The target is bacterial ClpS, an adaptor that delivers substrates to the ATP-dependent Clp protease. Its site is a mostly helical surface with exposed aromatic rings among polar side chains, and the binder is a nanobody.

Target sequence: MPTQTQTRPEHRLGTGQDQPWMVILFNDDHHTFDAVITQVQKATGCSPAEAFHITYTAHTHGQAVAYVGSWAECEQVASVLREIALHVELEVAS

Starting nanobody: QVQLVESGGGLVQAGGSLRLSCAASGSISDDYIRGWYRQAPGKQRELVAAITALGFKFYADSVKGRFTLSRDNAKNTVYLQMNSLKPEDTAVYYCNVERRRNYWGQGTQVTVSS

Structure prediction before any mutation:
């Protein structure tokens, strides 16, 4: 049996390039810093220091890039972040 | 309301150590970042180290491995142990409590002579 191919988003027509996706984490006043840091680590597998930096950036600048990768990776990261109702959006990195 | 009192600054030789203290008066919520910033003459204020309520810590790359942030909850105080000091560490050091509103101390001078 051929291997099951994971579905990927198609390249945008006219660019000629595969572009990575980003997960954008937005600040909110409903979660503690520790809750967000813990969830970012769970979602991305990053170090505690990296998770602190992402969380602090969202706090100080209103948003932060939490992850950069394939569409499938970003969807998985976003799903985990949304488990505690964090506000995230996916964007194509240009 | 939170009031912050810094102490422990001074003049020290390169390679030496200092410990800064930041005592907080008033009630601090369980959702905060306590940290230390520094500002050298002609430079922008930069975050040096910070700690969350559960103890997640951050250190700027320029101080990592040399500075240690710790906390004594019974005294409502954070400490910045600064080892292996360099002339580049010369600055006014400010402690801070961050949530929605920032509370700042008055600053303490640290001068590292070569």
């Amino acid at each position: 049996m051929p291997t099951q191919t994971q579905t990927r988003p198609e390249h945008r027509l006219g660019t000629g390039q595969d572009q990575p996706w980003m997960v954008i984490l937005f600040n909110d006043d409903h979660h503690t810093f520790d809750a967000v840091i813990t969830q970012v680590q769970k979602a991305t597998g990053c170090s505690p220091a990296e998770a602190f930096h992402i969380t602090y950036t969202a706090h100080t600048h209103g948003q932060a890039v939490a992850y950069v990768g394939s569409w499938a990776e970003c969807e998985q990261v976003a799903s985990v972040l949304r488990e505690i109702a964090l506000h995230v959006e996916l964007e194509v990195a240009s | 309301q939170v009031q912050l009192v810094e102490s422990g600054g001074g003049l020290v030789q390169a390679g030496g150590s200092l410990r800064l203290s930041c005592a907080a008066s008033g009630s601090i919520s369980d959702d905060y970042i306590r940290g230390w910033y520094r500002q050298a003459p002609g430079k922008q204020r930069e975050l040096v180290a910070a700690i969350t309520a559960l103890g997640f810590k951050f250190y700027a790359d320029s101080v990592k491995g040399r500075f240690t942030l710790s906390r004594d909850n019974a005294k409502n105080t954070v400490y910045l142990q600064m080892n292996s000091l360099k002339p580049e560490d010369t600055a006014v050091y400010y402690c801070n409590v961050e949530r929605r509103r920032n509370y700042w101390g008055q600053g303490t001078q640290v001068t590292v002579s070569s």

Numbering is sequential along each chain, with no antibody scheme. Initially, binder CDR1 lies against target Thr32 and Phe33, CDR2 covers target Asp34, Ile37 and Phe52, and CDR3 and the framework meet target Tyr56. Every structure and outcome here comes from computation, not measurement.

## Variant 1

Leu54Gly + Phe58Tyr gives a predicted gain and becomes the baseline. In CDR2, Gly54 gives up leucine's packing against target Asp34 but keeps the backbone hydrogen bond. Tyr58 still covers target Phe52, adds Ala49 and His53, and hydrogen-bonds to the histidine, which a phenylalanine ring lacks the hydroxyl to do. Either substitution could be responsible.

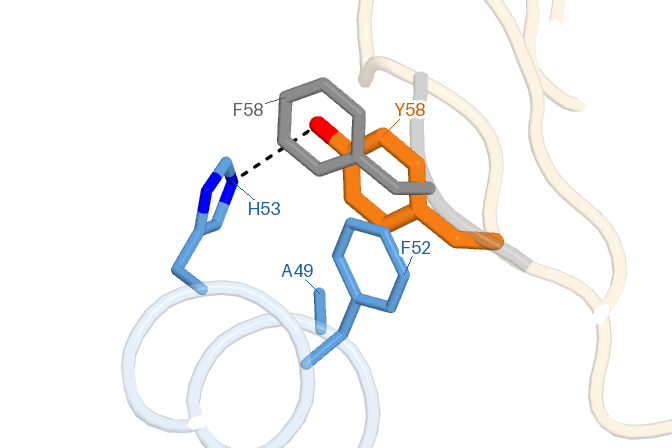
Phe58Tyr beside target Ala49, Phe52 and His53, with the old side chain gray, the new one orange and target residues blue. Throughout, dashed lines are the polar contacts of just the one model drawn; the text goes by what most predictions agree on, which may be fewer bonds.

## Variant 2

Gly54Ala + Phe56Met comes out behind in the prediction. Ala54 restores packing against target Asp34. Binder Phe56 had touched target Ile37, Pro48 and Phe52, whereas methionine reaches only Ile37. The cost may lie in the added methyl group or in methionine's flexibility.

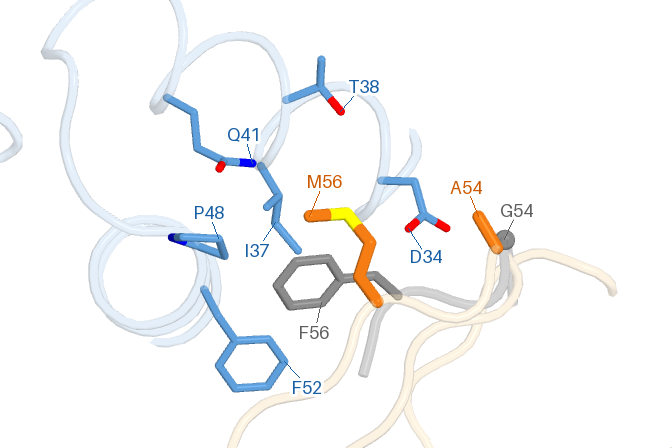
Gly54Ala and Phe56Met near target Asp34, Ile37, Pro48 and Phe52.

## Variant 3

Phe56Ile + Glu98Asp is expected to enhance affinity and is carried forward. In CDR3, the baseline's Glu98 only rests against target Tyr56 and His59, while the shorter aspartate hydrogen-bonds to both. Ile56 keeps target Ile37 and trades Pro48 and Phe52 for Asp34, and binder Ile33 and Leu47 regain target Tyr56. The hydrogen bonds are a plausible cause, though neither substitution is tested alone.

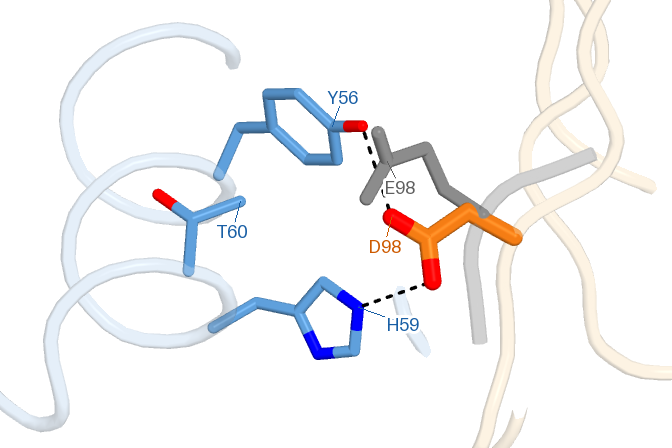
Glu98Asp with target Tyr56, His59 and Thr60.

## Variant 4

With Ile56Met + Asp98Gly, the predicted loss is large. Met56 keeps isoleucine's partners, but glycine has no side chain to bond with target Tyr56 and His59, which is the likelier problem. Binder Ile33 and Leu47 also lose target Tyr56, and binder Asp31 comes close to the like charge of target Asp34.

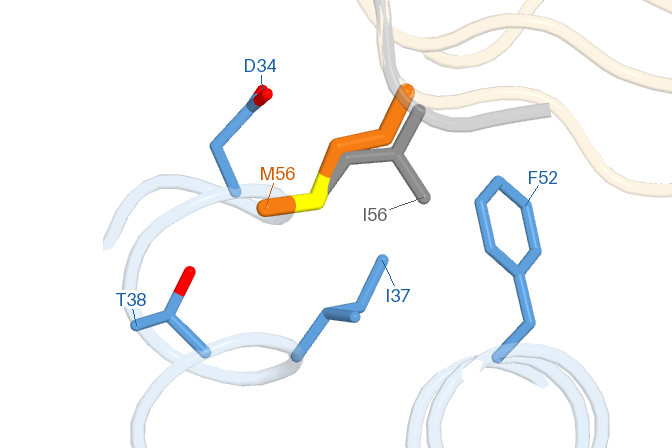
Ile56Met among target Asp34, Ile37, Thr38 and Phe52.

## Variant 5

Thr52Phe + Asp98Val falls far behind in the prediction. Binder Thr52, in CDR2, had hydrogen-bonded to target Asp34, and Asp98 to target Tyr56 and His59. Neither hydrophobic replacement can make such bonds, which may be why the nanobody has no reliable placement.

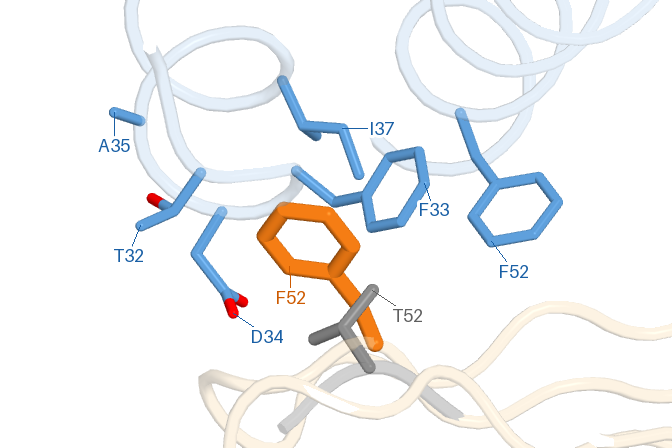
Thr52Phe laid onto the baseline pose, near target Phe33, Asp34 and Phe52.

## Variant 6

Thr52Lys + Asp98Asn is expected to reduce affinity sharply. The modelled complex is too uncertain to read contacts from. Polarity alone seems insufficient: lysine may be too long to replace threonine beside target Asp34, and asparagine removes the charge facing target His59.

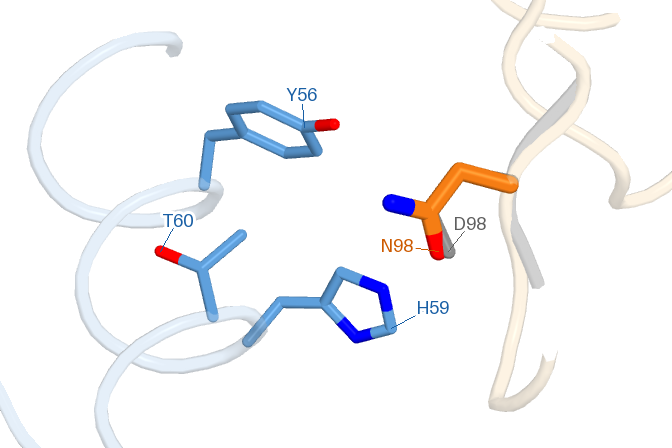
Asp98Asn overlaid on the baseline pose, with target Tyr56 and His59.

## Variant 7

Asp31Asn + Arg99Tyr comes out about level in the prediction, so the baseline stays. In CDR1, Asn31 keeps the contact with target Thr32 and the hydrogen bond to the Phe33 backbone, and adds packing against Phe33. In CDR3, Tyr99 loses arginine's contact with that same residue. The effects may both be small, or may cancel.

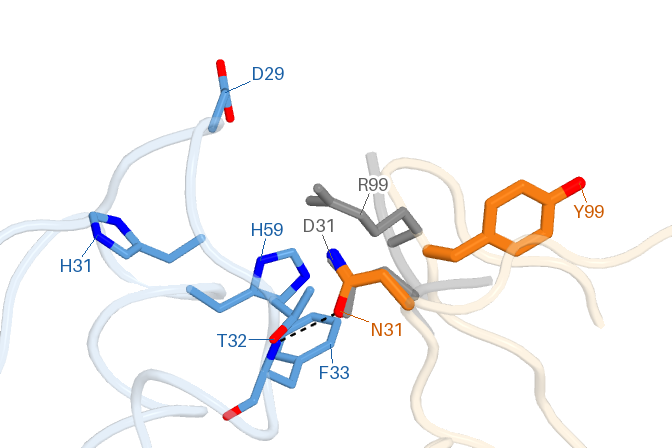
Asp31Asn and Arg99Tyr around target Thr32, Phe33 and His59.

## Variant 8

Gly54Pro + Ile56Thr brings a large predicted loss, with no dependable pose. Proline lacks a backbone NH and restricts the loop, so it could break Gly54's hydrogen bond to target Asp34. Threonine also offers target Ile37 less hydrophobic surface than isoleucine does.

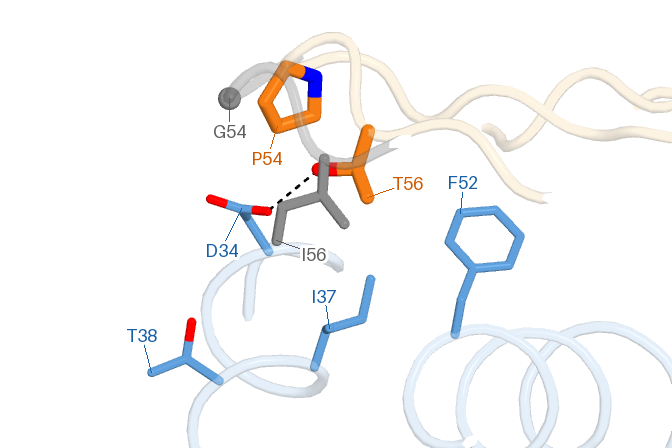
Gly54Pro and Ile56Thr beside target Asp34, Ile37 and Phe52.

## Variant 9

For Thr52Asn + Asn96Leu, computed affinity drops steeply. The binding geometry is unresolved. Asparagine may not reproduce threonine's bond to target Asp34, but the leucine could also matter, even though Asn96 in CDR3 only grazed target Tyr56.

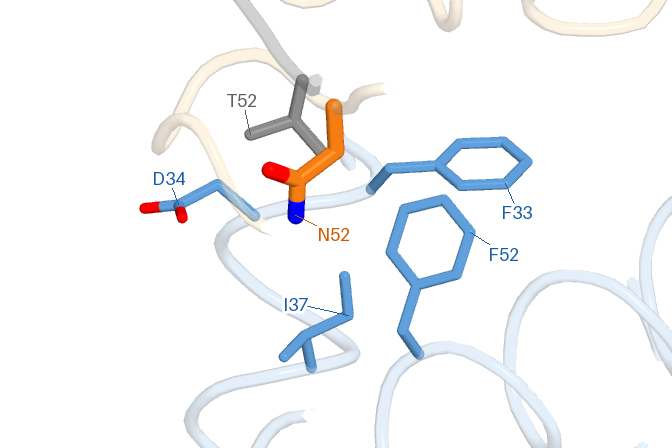
Thr52Asn with target Phe33, Asp34, Ile37 and Phe52.

## Variant 10

Tyr32Phe + Thr52Ile ends up far behind in the prediction and cannot be placed with confidence. Each substitution removes a hydroxyl. Binder Tyr32 hardly reached target Phe33, whereas Thr52 bonded to target Asp34, making the isoleucine the stronger suspect.

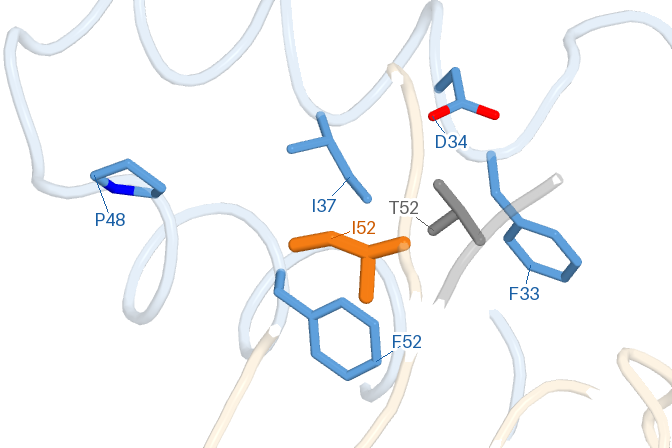
Thr52Ile superimposed on the baseline pose, near target Asp34, Ile37 and Phe52.

## Variant 11

Asp31Val + Tyr58Val is expected to reduce affinity greatly. No trustworthy complex emerges. Valine's side chain cannot replace Asp31's bond to the target Phe33 backbone, and it is probably too short to cover target Ala49 and Phe52 as Tyr58 did.

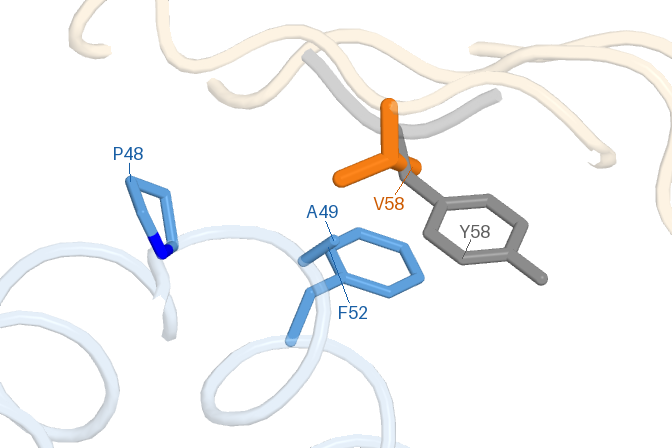
Tyr58Val facing target Pro48, Ala49 and Phe52.

## Variant 12

Asp31Ser + Gly54Pro produces a heavy predicted loss and an uncertain pose. Both variants containing Pro54 fare badly, consistent with a disrupted backbone bond to target Asp34. Serine may also fall short of the target Phe33 backbone that Asp31 reached.

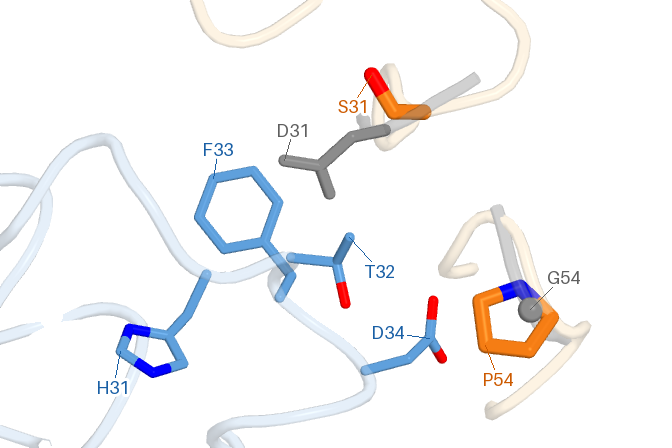
Asp31Ser and Gly54Pro laid onto the baseline pose, by target Thr32, Phe33 and Asp34.

## Variant 13

Ala53Leu + Arg99Trp trails the baseline by a wide margin in the prediction. Binder Ala53 had only brushed target Asp34, and Arg99 lay against target Phe33. The bulkier replacements might crowd the interface, but without a reliable pose that is a guess.

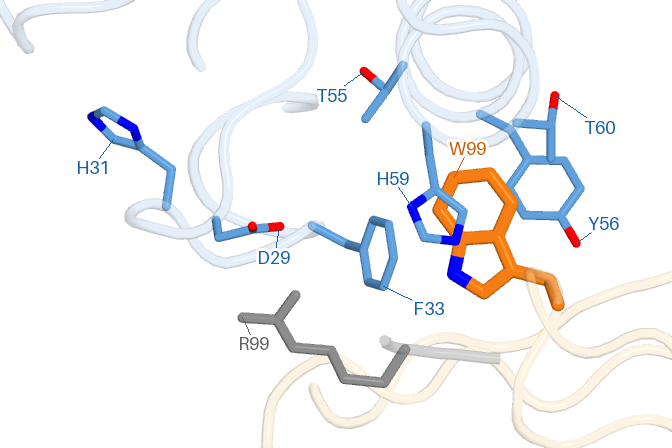
Arg99Trp overlaid on the baseline pose, near target Phe33, Tyr56 and His59.

## Variant 14

Thr52Ser + Arg100Gly comes out ahead in the prediction and is the new baseline. Serine keeps the hydrogen bond to target Asp34 while shedding threonine's contact with target Phe52. Gly100, in CDR3, loses only a marginal contact with target Asp29.

Binder Ile56 now leaves target Asp34 for Pro48 and Phe52, Tyr58 exchanges target Ala49 for His53, and binder Tyr37 loses its bond to target Tyr56. Removing threonine's methyl may let CDR2 settle better, although the glycine could contribute too.

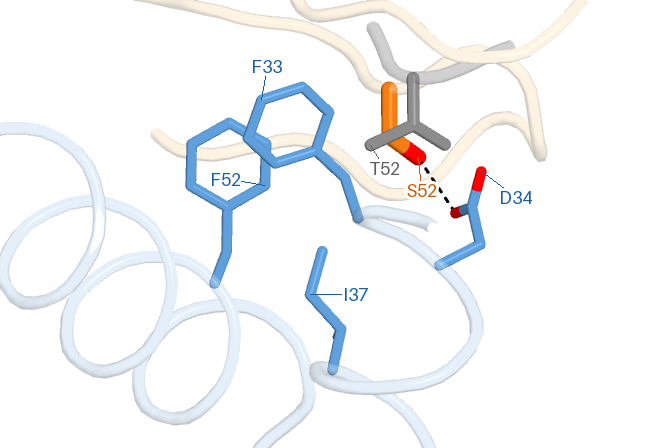
Thr52Ser beside target Phe33, Asp34, Ile37 and Phe52.

## Variant 15

Ser52Lys + Ala53Lys gives a large predicted loss, and the new contacts cannot be assigned. Although target Asp34 is acidic, two long lysines probably fit poorly where a small hydroxyl had bonded to it.

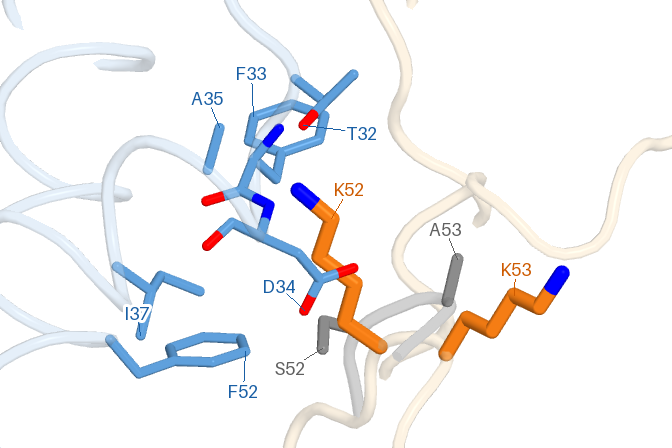
Ser52Lys and Ala53Lys superimposed on the baseline pose, around target Phe33, Asp34 and Ile37.

## Variant 16

Tyr32Pro + Ala53Ile is expected to reduce affinity substantially. Pro32 loses a faint contact with target Phe33, and Ile53, like alanine, only skims target Asp34. However, the nanobody shifts: Asp98 loses both hydrogen bonds and Ile33 leaves target Tyr56. Peripheral residues can apparently help position the central ones.

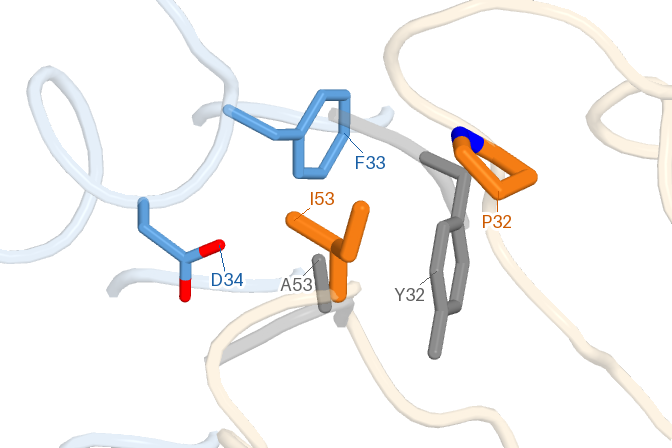
Tyr32Pro and Ala53Ile near target Phe33 and Asp34.

## Variant 17

Gly54Arg + Ile56Leu lands far behind in the prediction. Arg54 keeps the backbone bond to target Asp34, packs against it and adds a bond to target Thr38. Leu56 keeps target Ile37 and Phe52 but loses Pro48, while binder Tyr37 bonds to target Tyr56 again. These contacts do not explain so large a loss.

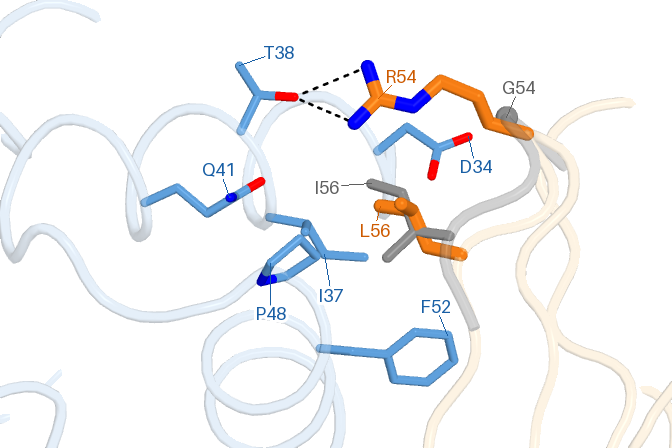
Gly54Arg and Ile56Leu with target Asp34, Ile37, Thr38 and Pro48.

## Variant 18

With Ile33Leu + Ile56Glu comes a severe predicted loss and no credible pose. Glutamate would put a charge against the nonpolar target patch of Ile37, Pro48 and Phe52. Leucine's different branching may also disturb binder Ile33's fit against target Phe33, Phe52 and Tyr56.

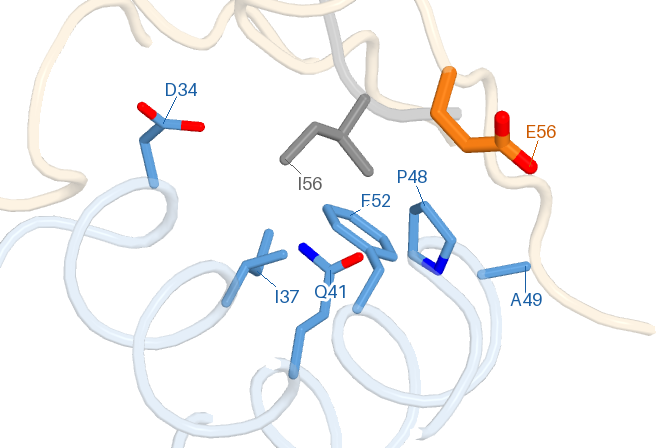
Ile56Glu among target Asp34, Ile37, Pro48 and Phe52.

## What the predictions favor

The best design is variant 14, far ahead of the starting nanobody in the prediction. It carries Thr52Ser + Leu54Gly + Phe56Ile + Phe58Tyr + Glu98Asp + Arg100Gly, and its interface is modelled with confidence.

Final sequence: QVQLVESGGGLVQAGGSLRLSCAASGSISDDYIRGWYRQAPGKQRELVAAISAGGIKYYADSVKGRFTLSRDNAKNTVYLQMNSLKPEDTAVYYCNVDRGRNYWGQGTQVTVSS

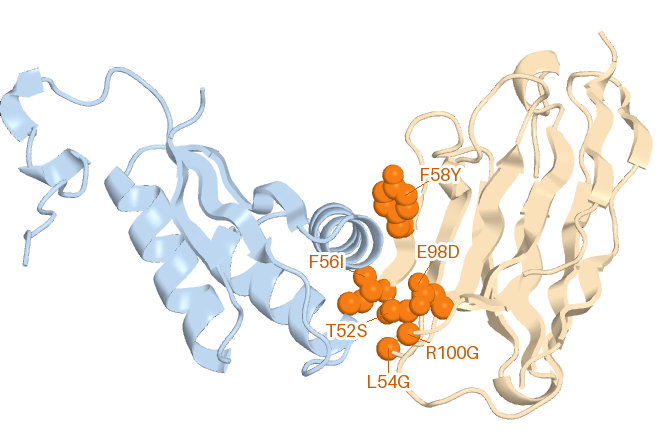
The final complex, with the target pale blue, the binder pale orange and side chains that differ from the start as orange spheres.

The predictions favor two polar anchors. Target Asp34 takes hydrogen bonds from a small hydroxyl side chain at binder position 52 and from the backbone of Gly54. Target Tyr56 and His59 pair with a short carboxylate, binder Asp98. Binder position 31 adds a bond to the target Phe33 backbone, which either aspartate or asparagine can supply.

Alongside these, the favored surface is hydrophobic: binder Ile33 against the target's aromatic rings, Ile56 over target Ile37, Pro48 and Phe52, and Tyr58 against target Phe52 and His53, supported by binder Leu47 and Ala50.

On the binder, the predictions disfavor larger residues at 52 and 53, proline at 32 or 54, polar or charged residues at 56, and loss of the carboxylate at 98. Because every substitution is tested in a pair, these individual preferences remain inferences.